The target was an NFACT RNA-binding domain-containing protein from a viral metagenome, possibly just one domain of it.

Target sequence: MKIEKKHIPSLKQDIDFNIGQNAQDNFDIIDISQPTDIWFHLQGTSSCHVIAIIPENMKLDKKQKKQIITQGALICKQNSKAKSQQNVNIIYSEIQNIEKTTIPGQVIVHQQKTICI

Starting antibody Fv, with heavy (HC) and light (LC) chains each numbered sequentially: VH: EVQLEQSGAELMKPGASVKISCKATGYNITSNKLEWIKQRPGHSLEWIGEILPWNGITYYNEKVKGKVTFTADASSNTAYMQLSSLTSEDSAVYYCARQDRADTYWGQGTTLTVSS VL: DIELTQSPATLSVTPGDSVSLSCRASQSISSRLHWYQQKSHESPRLLIKYASQSASGIPSRFSGSGSGTDFTLSINSVETEDFGVYFCQQINSEPRTFGGGTKLDIK

Structure prediction before any mutation:
């Protein structure tokens, strides 16, 4: 797995993003995540999983959450085949809505949202 | 301070059922997944399974299918493991453990003795 | 299930000795292996995660190495507080099995 750190201006601190580099890595980063951590994936195609690590007991306002989601989506896009494309749809969800299947790297997403970048 | 406090020792007869508790203090039990581990005297550790307390999803070791049931109660901040149809092979120390990214926190263990 | 074979079963040493404990997996688990210490009448304590990463507060004399199927826990200059049983655990697949343990005894 790979880790990227991004400064979030409205939070005035850095957030770590875990990046899965293969199917088993994608499960590993889910396994170490908390239910309020935010999961990212390309819409409609295979991609790495990206998870924003939300510090425990941190309350996020709308602006802070939006900035974190934007950075996670950019990281997911940058580490994908779509990195040079415009208007890429990235799905995101909190880990509490993610269920692992028996097939490594495959998940069921019970609730999701989309951001276009 | 994160702590996991387990219920006290149990002496049970074969065929009975028992419920072992694991009370979390210092954090909300729905914030992290919780594992259950068995250790028979003089034996290694055996992974029983885990529960995701925020949604109730459970993963069990196939070898304990039908033997154990995990539950969690957010209002009391307590997880439970129920063992049914007890046999002498169920005599062991049972641990609950919380996984964290940096560390693992273990309960003190609950000794179960099943005697005929 | 993935089996973990630890060797030796018992290791008798004098404080100040350096030792290596072996854990062999029945199939490749990459670096998905943890090491635990359990002293008499205590809960297990995490020493090493992901084959080589030290857990919080673990003395530097403990180190881990290996990947694939062969893993080693090294203890440089054993101290009297280090005596107990050491377990490896694989976290590659469920069930997350443990090895049989290596007992570190004082000679």
């Amino acid at each position: 797995m790979k880790i990227e750190k991004k400064h979030i201006p409205s939070l005035k601190q850095d957030i770590d993003f875990n990046i899965g580099q293969n199917a088993q890595d994608n499960f590993d980063i889910i396994d170490i995540s908390q239910p309020t951590d935010i999961w990212f994936h390309l819409q409609g195609t295979s991609s790495c999983h990206v998870i924003a690590i939300i510090p425990e007991n941190m309350k996020l306002d709308k602006k802070q959450k939006k900035q974190i989601i934007t950075q996670g989506a950019l990281i997911c896009k940058q580490n994908s085949k779509a990195k040079s494309q415009q208007n890429v749809n990235i799905i995101y969800s909190e880990i509490q809505n993610i269920e692992k299947t028996t097939i490594p790297g495959q998940v069921i997403v019970h609730q999701q949202k989309t951001i276009c970048i | 301070e994160v702590q996991l406090e387990q219920s006290g020792a149990e002496l049970m007869k074969p065929g009975a059922s028992v419920k072992i508790s694991c009370k979390a203090t210092g954090y909300n039990i729905t914030s992290n997944k919780l594992e259950w581990i068995k250790q028979r005297p003089g034996h290694s550790l055996e992974w029983i399974g885990e529960i995701l307390p925020w949604n109730g999803i459970t993963y069990y070791n196939e070898k304990v299918k039908g033997k154990v049931t995990f539950t969690a109660d957010a209002s009391s901040n307590t997880a439970y493991m129920q063992l049914s149809s007890l046999t002498s092979e169920d005599s062991a120390v049972y641990y609950c453990a919380r996984q964290d990214r940096a560390d693992t926190y273990w309960g003190q263990g609950t000794t179960l003795t099943v005697s005929s | 299930d993935i089996e973990l074979t630890q060797s030796p079963a018992t290791l008798s040493v004098t404080p100040g000795d350096s030792v290596s404990l072996s854990c062999r997996a029945s199939q490749s688990i990459s670096s998905r292996l943890h090491w635990y210490q359990q002293k008499s009448h205590e809960s297990p304590r995490l020493l090493i995660k992901y084959a080589s990463q030290s857990a919080s507060g673990i003395p530097s004399r403990f180190s881990g190495s290996g990947s694939g199927t062969d893993f080693t826990l090294s203890i440089n200059s054993v101290e009297t507080e280090d005596f107990g049983v050491y377990f490896c655990q694989q976290i590659n697949s469920e069930p997350r099995t443990f090895g049989g343990g290596t007992k570190l005894d004082i000679k």

Every structure and binding outcome here was computed, and none was measured.

The first variant carried LC Ser31→Thr, in CDR-L1, where the serine had no steady contact with the target. The swap appeared inconsequential for predicted binding. Threonine made no steady contact either, so the starting design remained the parent, the best design so far.

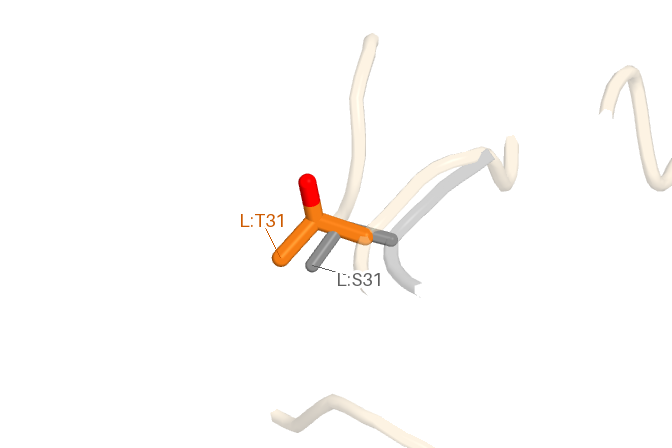
LC Ser31→Thr, with no target residue near enough to draw; close-ups show the old side chain in gray, the new in orange and target residues in blue. These views use one predicted model apiece and draw its polar contacts as dashes; the text goes by what most predictions agree on, which may be fewer bonds.

HC Thr30→Val changed a CDR-H1 residue that only grazed target Pro35. The variant's predicted affinity stayed about level with the parent's, and the swap was not kept. Valine, similar in shape, grazed the same proline, suggesting that the threonine hydroxyl contributed little.

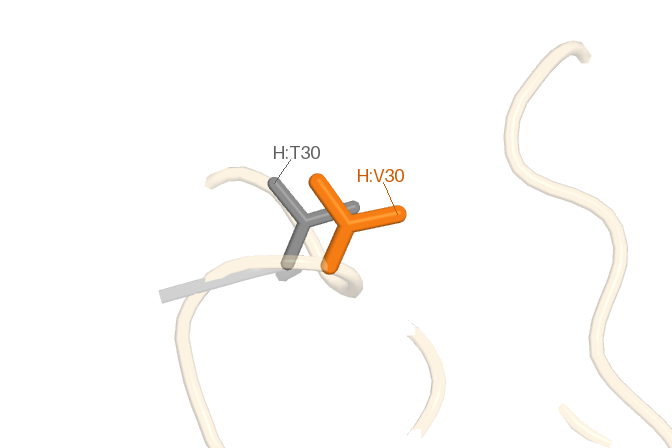
HC Thr30→Val, with no target residue close enough to show.

HC Tyr59→Leu replaced a CDR-H2 ring in light contact with target Glu99 and Lys100. What it did, basically, was reduce predicted binding. The variant could not be placed reliably on the target. Tyrosine's ring or hydroxyl may have mattered more than its faint contacts implied.

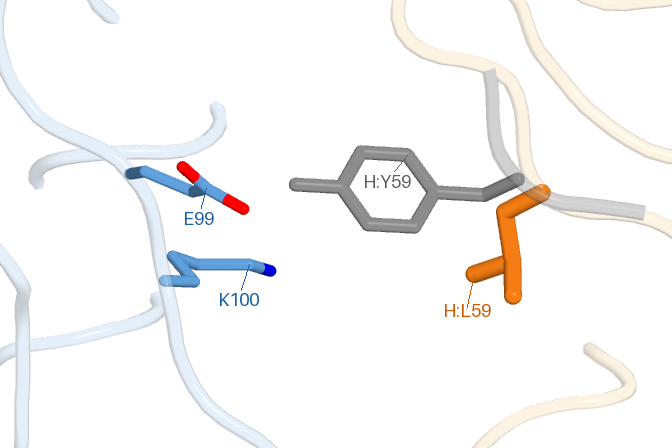
HC Tyr59→Leu beside target Glu99 and Lys100.

LC Asn92→His altered a CDR-L3 residue whose backbone hydrogen-bonded to target Gln24. It appeared neutral for modelled binding and was set aside. Histidine kept the bond and added some packing against Gln24. A bond made by the backbone can often survive a change of side chain, which probably explained the tolerance.

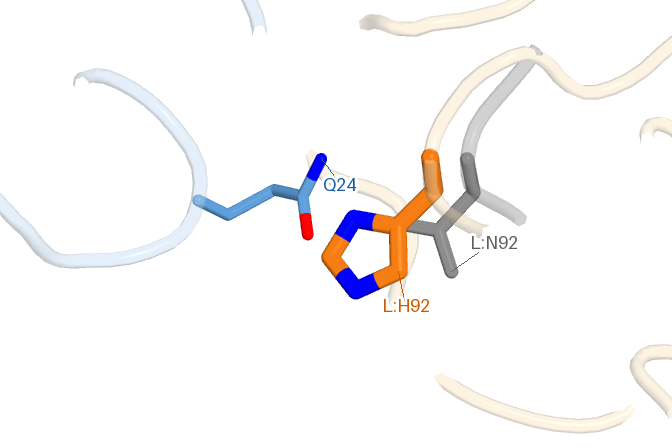
LC Asn92→His beside target Gln24.

HC Arg101→Ser changed a CDR-H3 residue that packed against target Gln34 and Ile53 and formed a salt bridge with target Asp37. Predicted affinity sank far below the parent's, and no dependable binding arrangement emerged. Short, neutral serine presumably could replace neither the arginine's reach nor its charge.

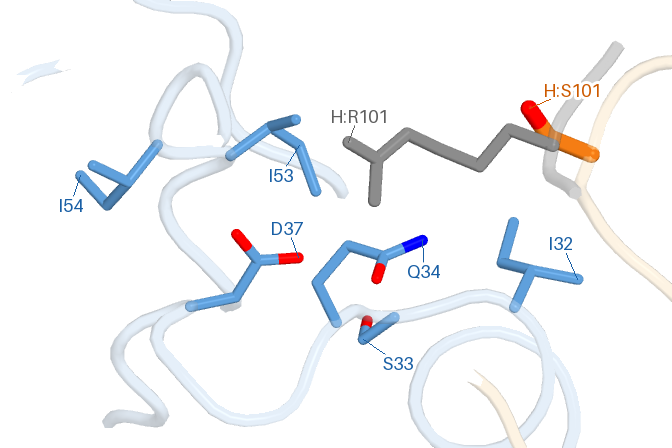
HC Arg101→Ser with target Ile32, Ser33, Gln34, Asp37, Ile53 and Ile54.

HC Thr104→Ile lay further along CDR-H3, where threonine made no lasting contact with the target. Its effect was to boost predicted binding greatly, and this variant became the parent. Isoleucine made no lasting contact either, but its neighbors gained hydrogen bonds: HC Gln99 to the backbone of target Asp31, HC Asp100 to target Gln34, and HC Arg101 to the backbone of target Ile54. The likely effect was indirect, with the larger, more hydrophobic side chain settling the loop into a better shape.

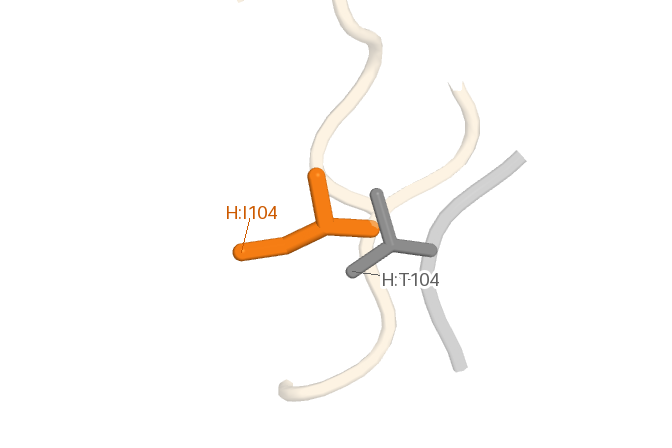
HC Thr104→Ile, with no target residue within drawing range.

HC Asn32→Tyr enlarged a CDR-H1 residue that just brushed target Gln34. The swap appeared highly detrimental to predicted binding. Tyrosine packed against Gln34 and hydrogen-bonded to both it and target Glu56. However, HC Asp100 and HC Arg101 lost their hydrogen bonds to Gln34, and HC Gln99 lost its bond to the target Asp31 backbone. The ring probably crowded CDR-H3, a reminder to check a residue's neighbors before crediting its new contacts.

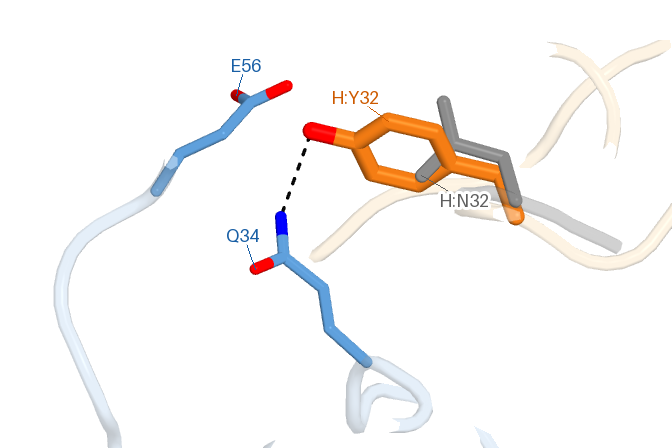
HC Asn32→Tyr with target Gln34 and Glu56.

HC Ala102→Leu extended a CDR-H3 side chain that skimmed target Ile32. The variant's expected affinity remained near the parent's, so alanine stayed. Leucine packed against Ile32, a natural hydrophobic pairing, while HC Gln99 lost its hydrogen bond to the target Asp31 backbone. The gain and loss may have cancelled.

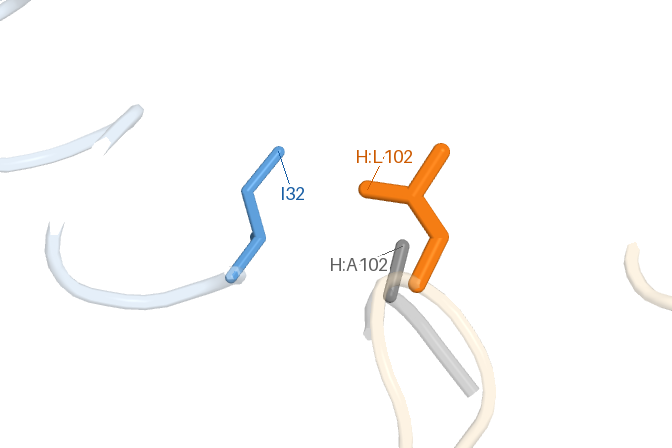
HC Ala102→Leu beside target Ile32.

LC Arg32→Thr replaced a CDR-L1 arginine that packed against target Gln24 and Asp28 and formed salt bridges with target Asp25 and Asp28. The swap weakened modelled binding. Threonine scarcely reached Asp28, and HC Lys33 now sat near the like-charged target Lys100. Removing a positive charge from this acidic stretch of helix was the likeliest cost.

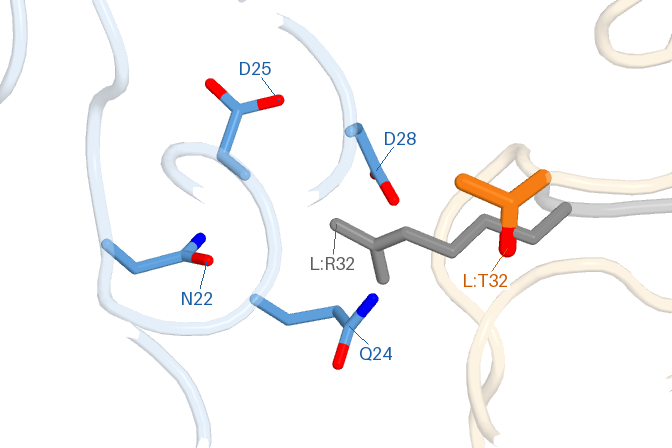
LC Arg32→Thr with target Asn22, Gln24, Asp25 and Asp28.

HC Arg101→Leu came next. In this parent, the arginine packed against target Gln34, paired with target Asp37, and hydrogen-bonded to Gln34 and the backbones of target Ile32 and Ile54. The swap appeared severely detrimental to predicted binding, and the variant found no trustworthy position on the target. Leucine offered bulk but no charge or side-chain hydrogen bonds, so hydrophobic filling alone seemed insufficient.

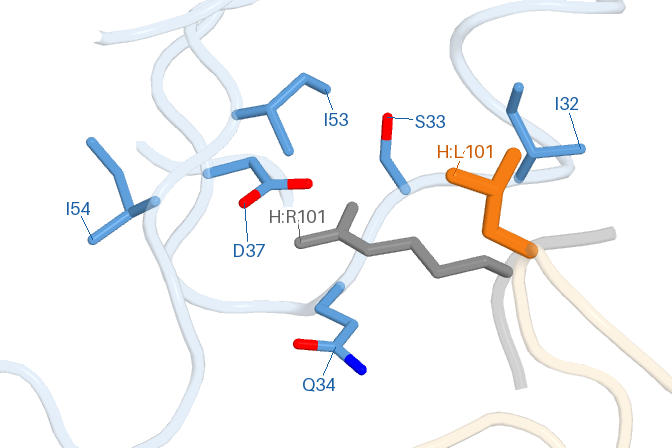
HC Arg101→Leu, overlaid on the parent's pose, with target Ile32, Ser33, Gln34, Asp37, Ile53 and Ile54.

LC Arg32→Ser returned to the arginine that bridged target Asp25 and Asp28 and lay against target Gln24. Computed affinity fell below the parent's. Serine hydrogen-bonded to Asp28, LC Tyr50 gained packing against target Ile32, and LC Asn92 gained packing against Gln24. HC Lys33 again approached target Lys100. As with threonine, a small hydroxyl-bearing side chain apparently could not make up for the two salt bridges.

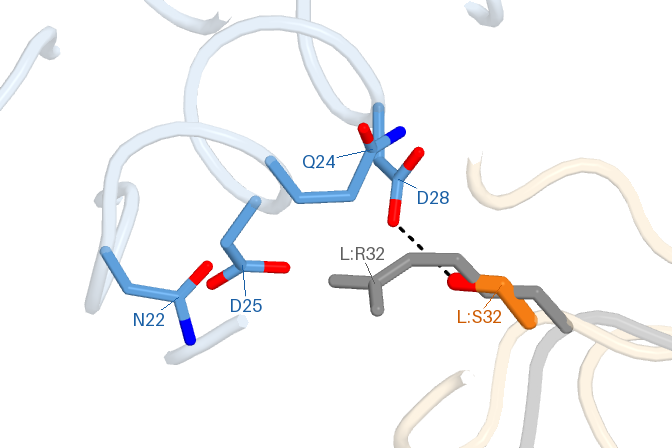
LC Arg32→Ser with target Asn22, Gln24, Asp25 and Asp28.

HC Ser31→Thr added a methyl group to a CDR-H1 residue in glancing contact with target Gln34, Pro35 and Glu56. It essentially left predicted binding as it was and was not carried forward. Threonine made the same slight contacts, so the methyl seemed neither to clash nor to fill useful space.

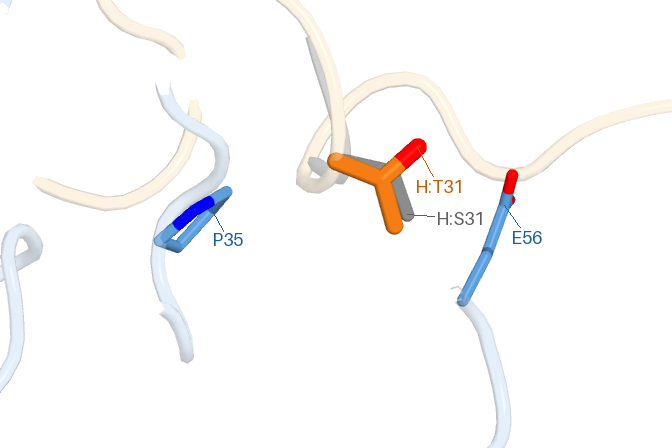
HC Ser31→Thr near target Pro35 and Glu56.

HC Trp54→Gln replaced a CDR-H2 ring that rested against target Pro35 and Gln96. The swap appeared harmful to modelled binding. Glutamine still packed against both residues and added a hydrogen bond to Gln96. Aromatic rings stack well against proline, and the new bond probably did not compensate for losing tryptophan's broad face.

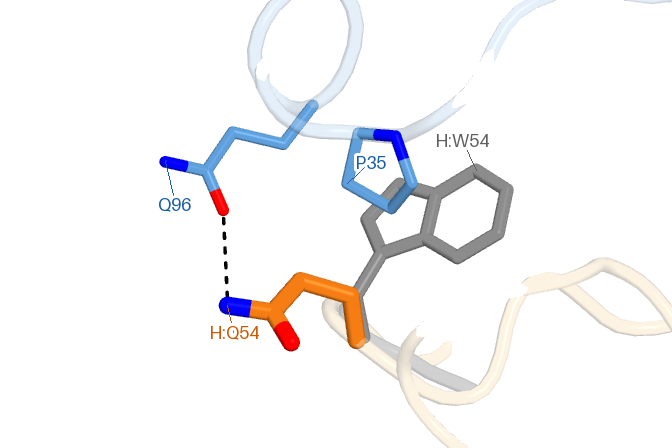
HC Trp54→Gln with target Pro35 and Gln96.

HC Leu52→Phe changed a CDR-H2 residue with no steady hold on the target. Predicted affinity rose above the parent's, and this variant became the new parent, retaining HC Ile104. Phenylalanine packed against target Asp31 and Lys100. Around it, HC Glu50 gained a salt bridge with Lys100, HC Lys33 packed against Asp31, and HC Ser31 hydrogen-bonded to target Glu56. HC Lys33 and HC Gln99 lost their hydrogen bonds to the Asp31 backbone, and HC Asp100 lost its bond to target Gln34. The ring likely filled space that leucine had left open, and the added packing and charge pairing seemed to outweigh those losses.

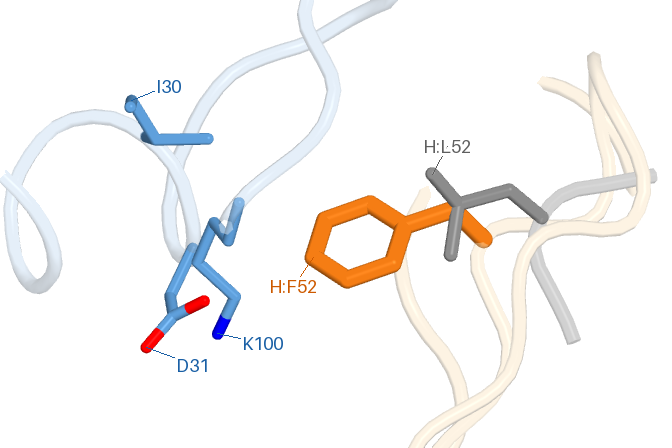
HC Leu52→Phe with target Ile30, Asp31 and Lys100.

HC Arg101→Ile was tried on this parent, in which the arginine packed against target Gln34, bridged to target Asp37 and hydrogen-bonded to the target Ile32 backbone. The swap reduced expected binding. Isoleucine packed against Ile32 and HC Asn32 gained a hydrogen bond to Gln34, but the salt bridge was gone and HC Phe52 no longer packed against target Asp31. The drop was smaller than with serine or leucine, although the parents differed, so isoleucine was not necessarily a better substitute.

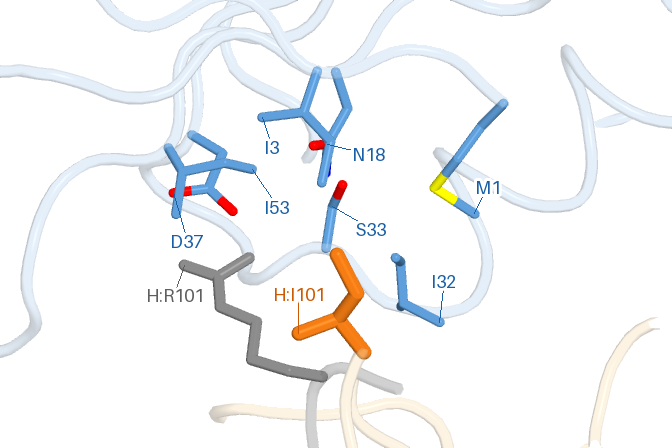
HC Arg101→Ile with target Met1, Ile3, Asn18, Ile32, Ser33, Asp37 and Ile53.

HC Arg101→Tyr put a ring in place of the same arginine, the partner of target Ile32, Gln34 and Asp37. It appeared detrimental to predicted binding. Like isoleucine, tyrosine packed against Ile32, while HC Asn32 bonded to Gln34 and HC Phe52 lost its packing against target Asp31. Small, aliphatic and aromatic replacements had all fallen short, which pointed to arginine's charge and hydrogen-bonding tip as the missing ingredients.

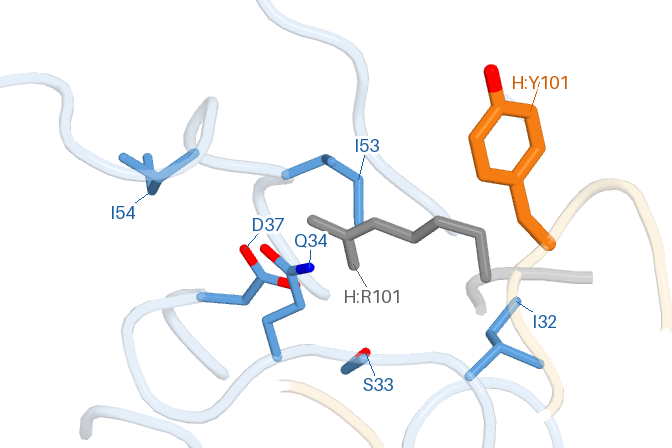
HC Arg101→Tyr with target Ile32, Ser33, Gln34, Asp37, Ile53 and Ile54.

HC Asn28→Tyr enlarged a CDR-H1 residue in marginal contact with target Glu56. The variant's predicted affinity held roughly level with the parent's, and the swap was not adopted. Tyrosine also just brushed Glu56, suggesting a position too peripheral for extra bulk to matter.

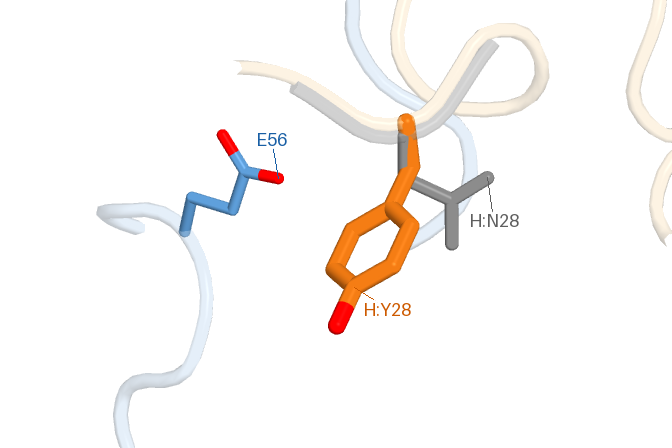
HC Asn28→Tyr near target Glu56.

The best design overall carried HC Leu52→Phe + HC Thr104→Ile. It was predicted to bind far better than the starting design, with a confidently modelled interface.

Final sequence: VH: EVQLEQSGAELMKPGASVKISCKATGYNITSNKLEWIKQRPGHSLEWIGEIFPWNGITYYNEKVKGKVTFTADASSNTAYMQLSSLTSEDSAVYYCARQDRADIYWGQGTTLTVSS VL: DIELTQSPATLSVTPGDSVSLSCRASQSISSRLHWYQQKSHESPRLLIKYASQSASGIPSRFSGSGSGTDFTLSINSVETEDFGVYFCQQINSEPRTFGGGTKLDIK

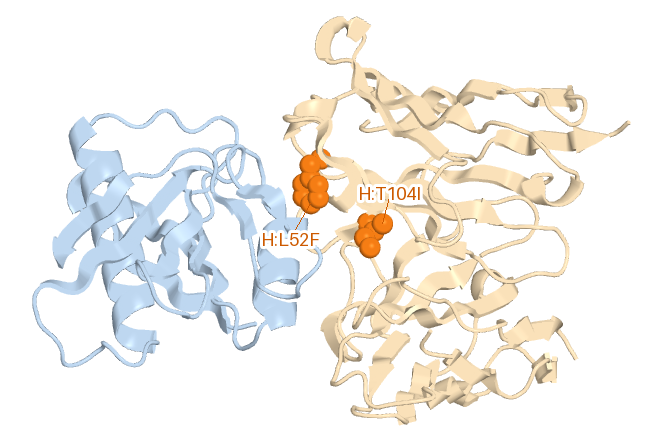
The whole final complex, with the target in pale blue, the binder in pale orange and the side chains that differ from the start as orange spheres.

For this target, the predictions favored long, positively charged side chains facing its aspartates: HC Arg101 at target Asp37, and LC Arg32 at target Asp25 and Asp28. HC Lys33 and LC Arg96 paired with target Asp31, and HC Glu50 with target Lys100, though these three binder positions were never varied. Because Asp31 and Lys100 lay near each other, HC Glu50 and LC Arg96 each also sat close to a like charge.

The predictions also favored aromatic rings in CDR-H2: HC Phe52 against target Asp31 and Lys100, HC Trp54 against target Pro35, Ile95 and Gln96, and HC Tyr59, which in the final design packed against target Lys100 and hydrogen-bonded to its backbone. Isoleucine was preferred to threonine at HC position 104, probably as support for CDR-H3.

The changes predicted to hurt were neutral replacements for HC Arg101 or LC Arg32, trading the rings of HC Trp54 or HC Tyr59 for smaller side chains, and crowding target Gln34 with tyrosine at HC position 32. The swaps tried at HC positions 28, 30, 31 and 102 and LC positions 31 and 92 made little predicted difference.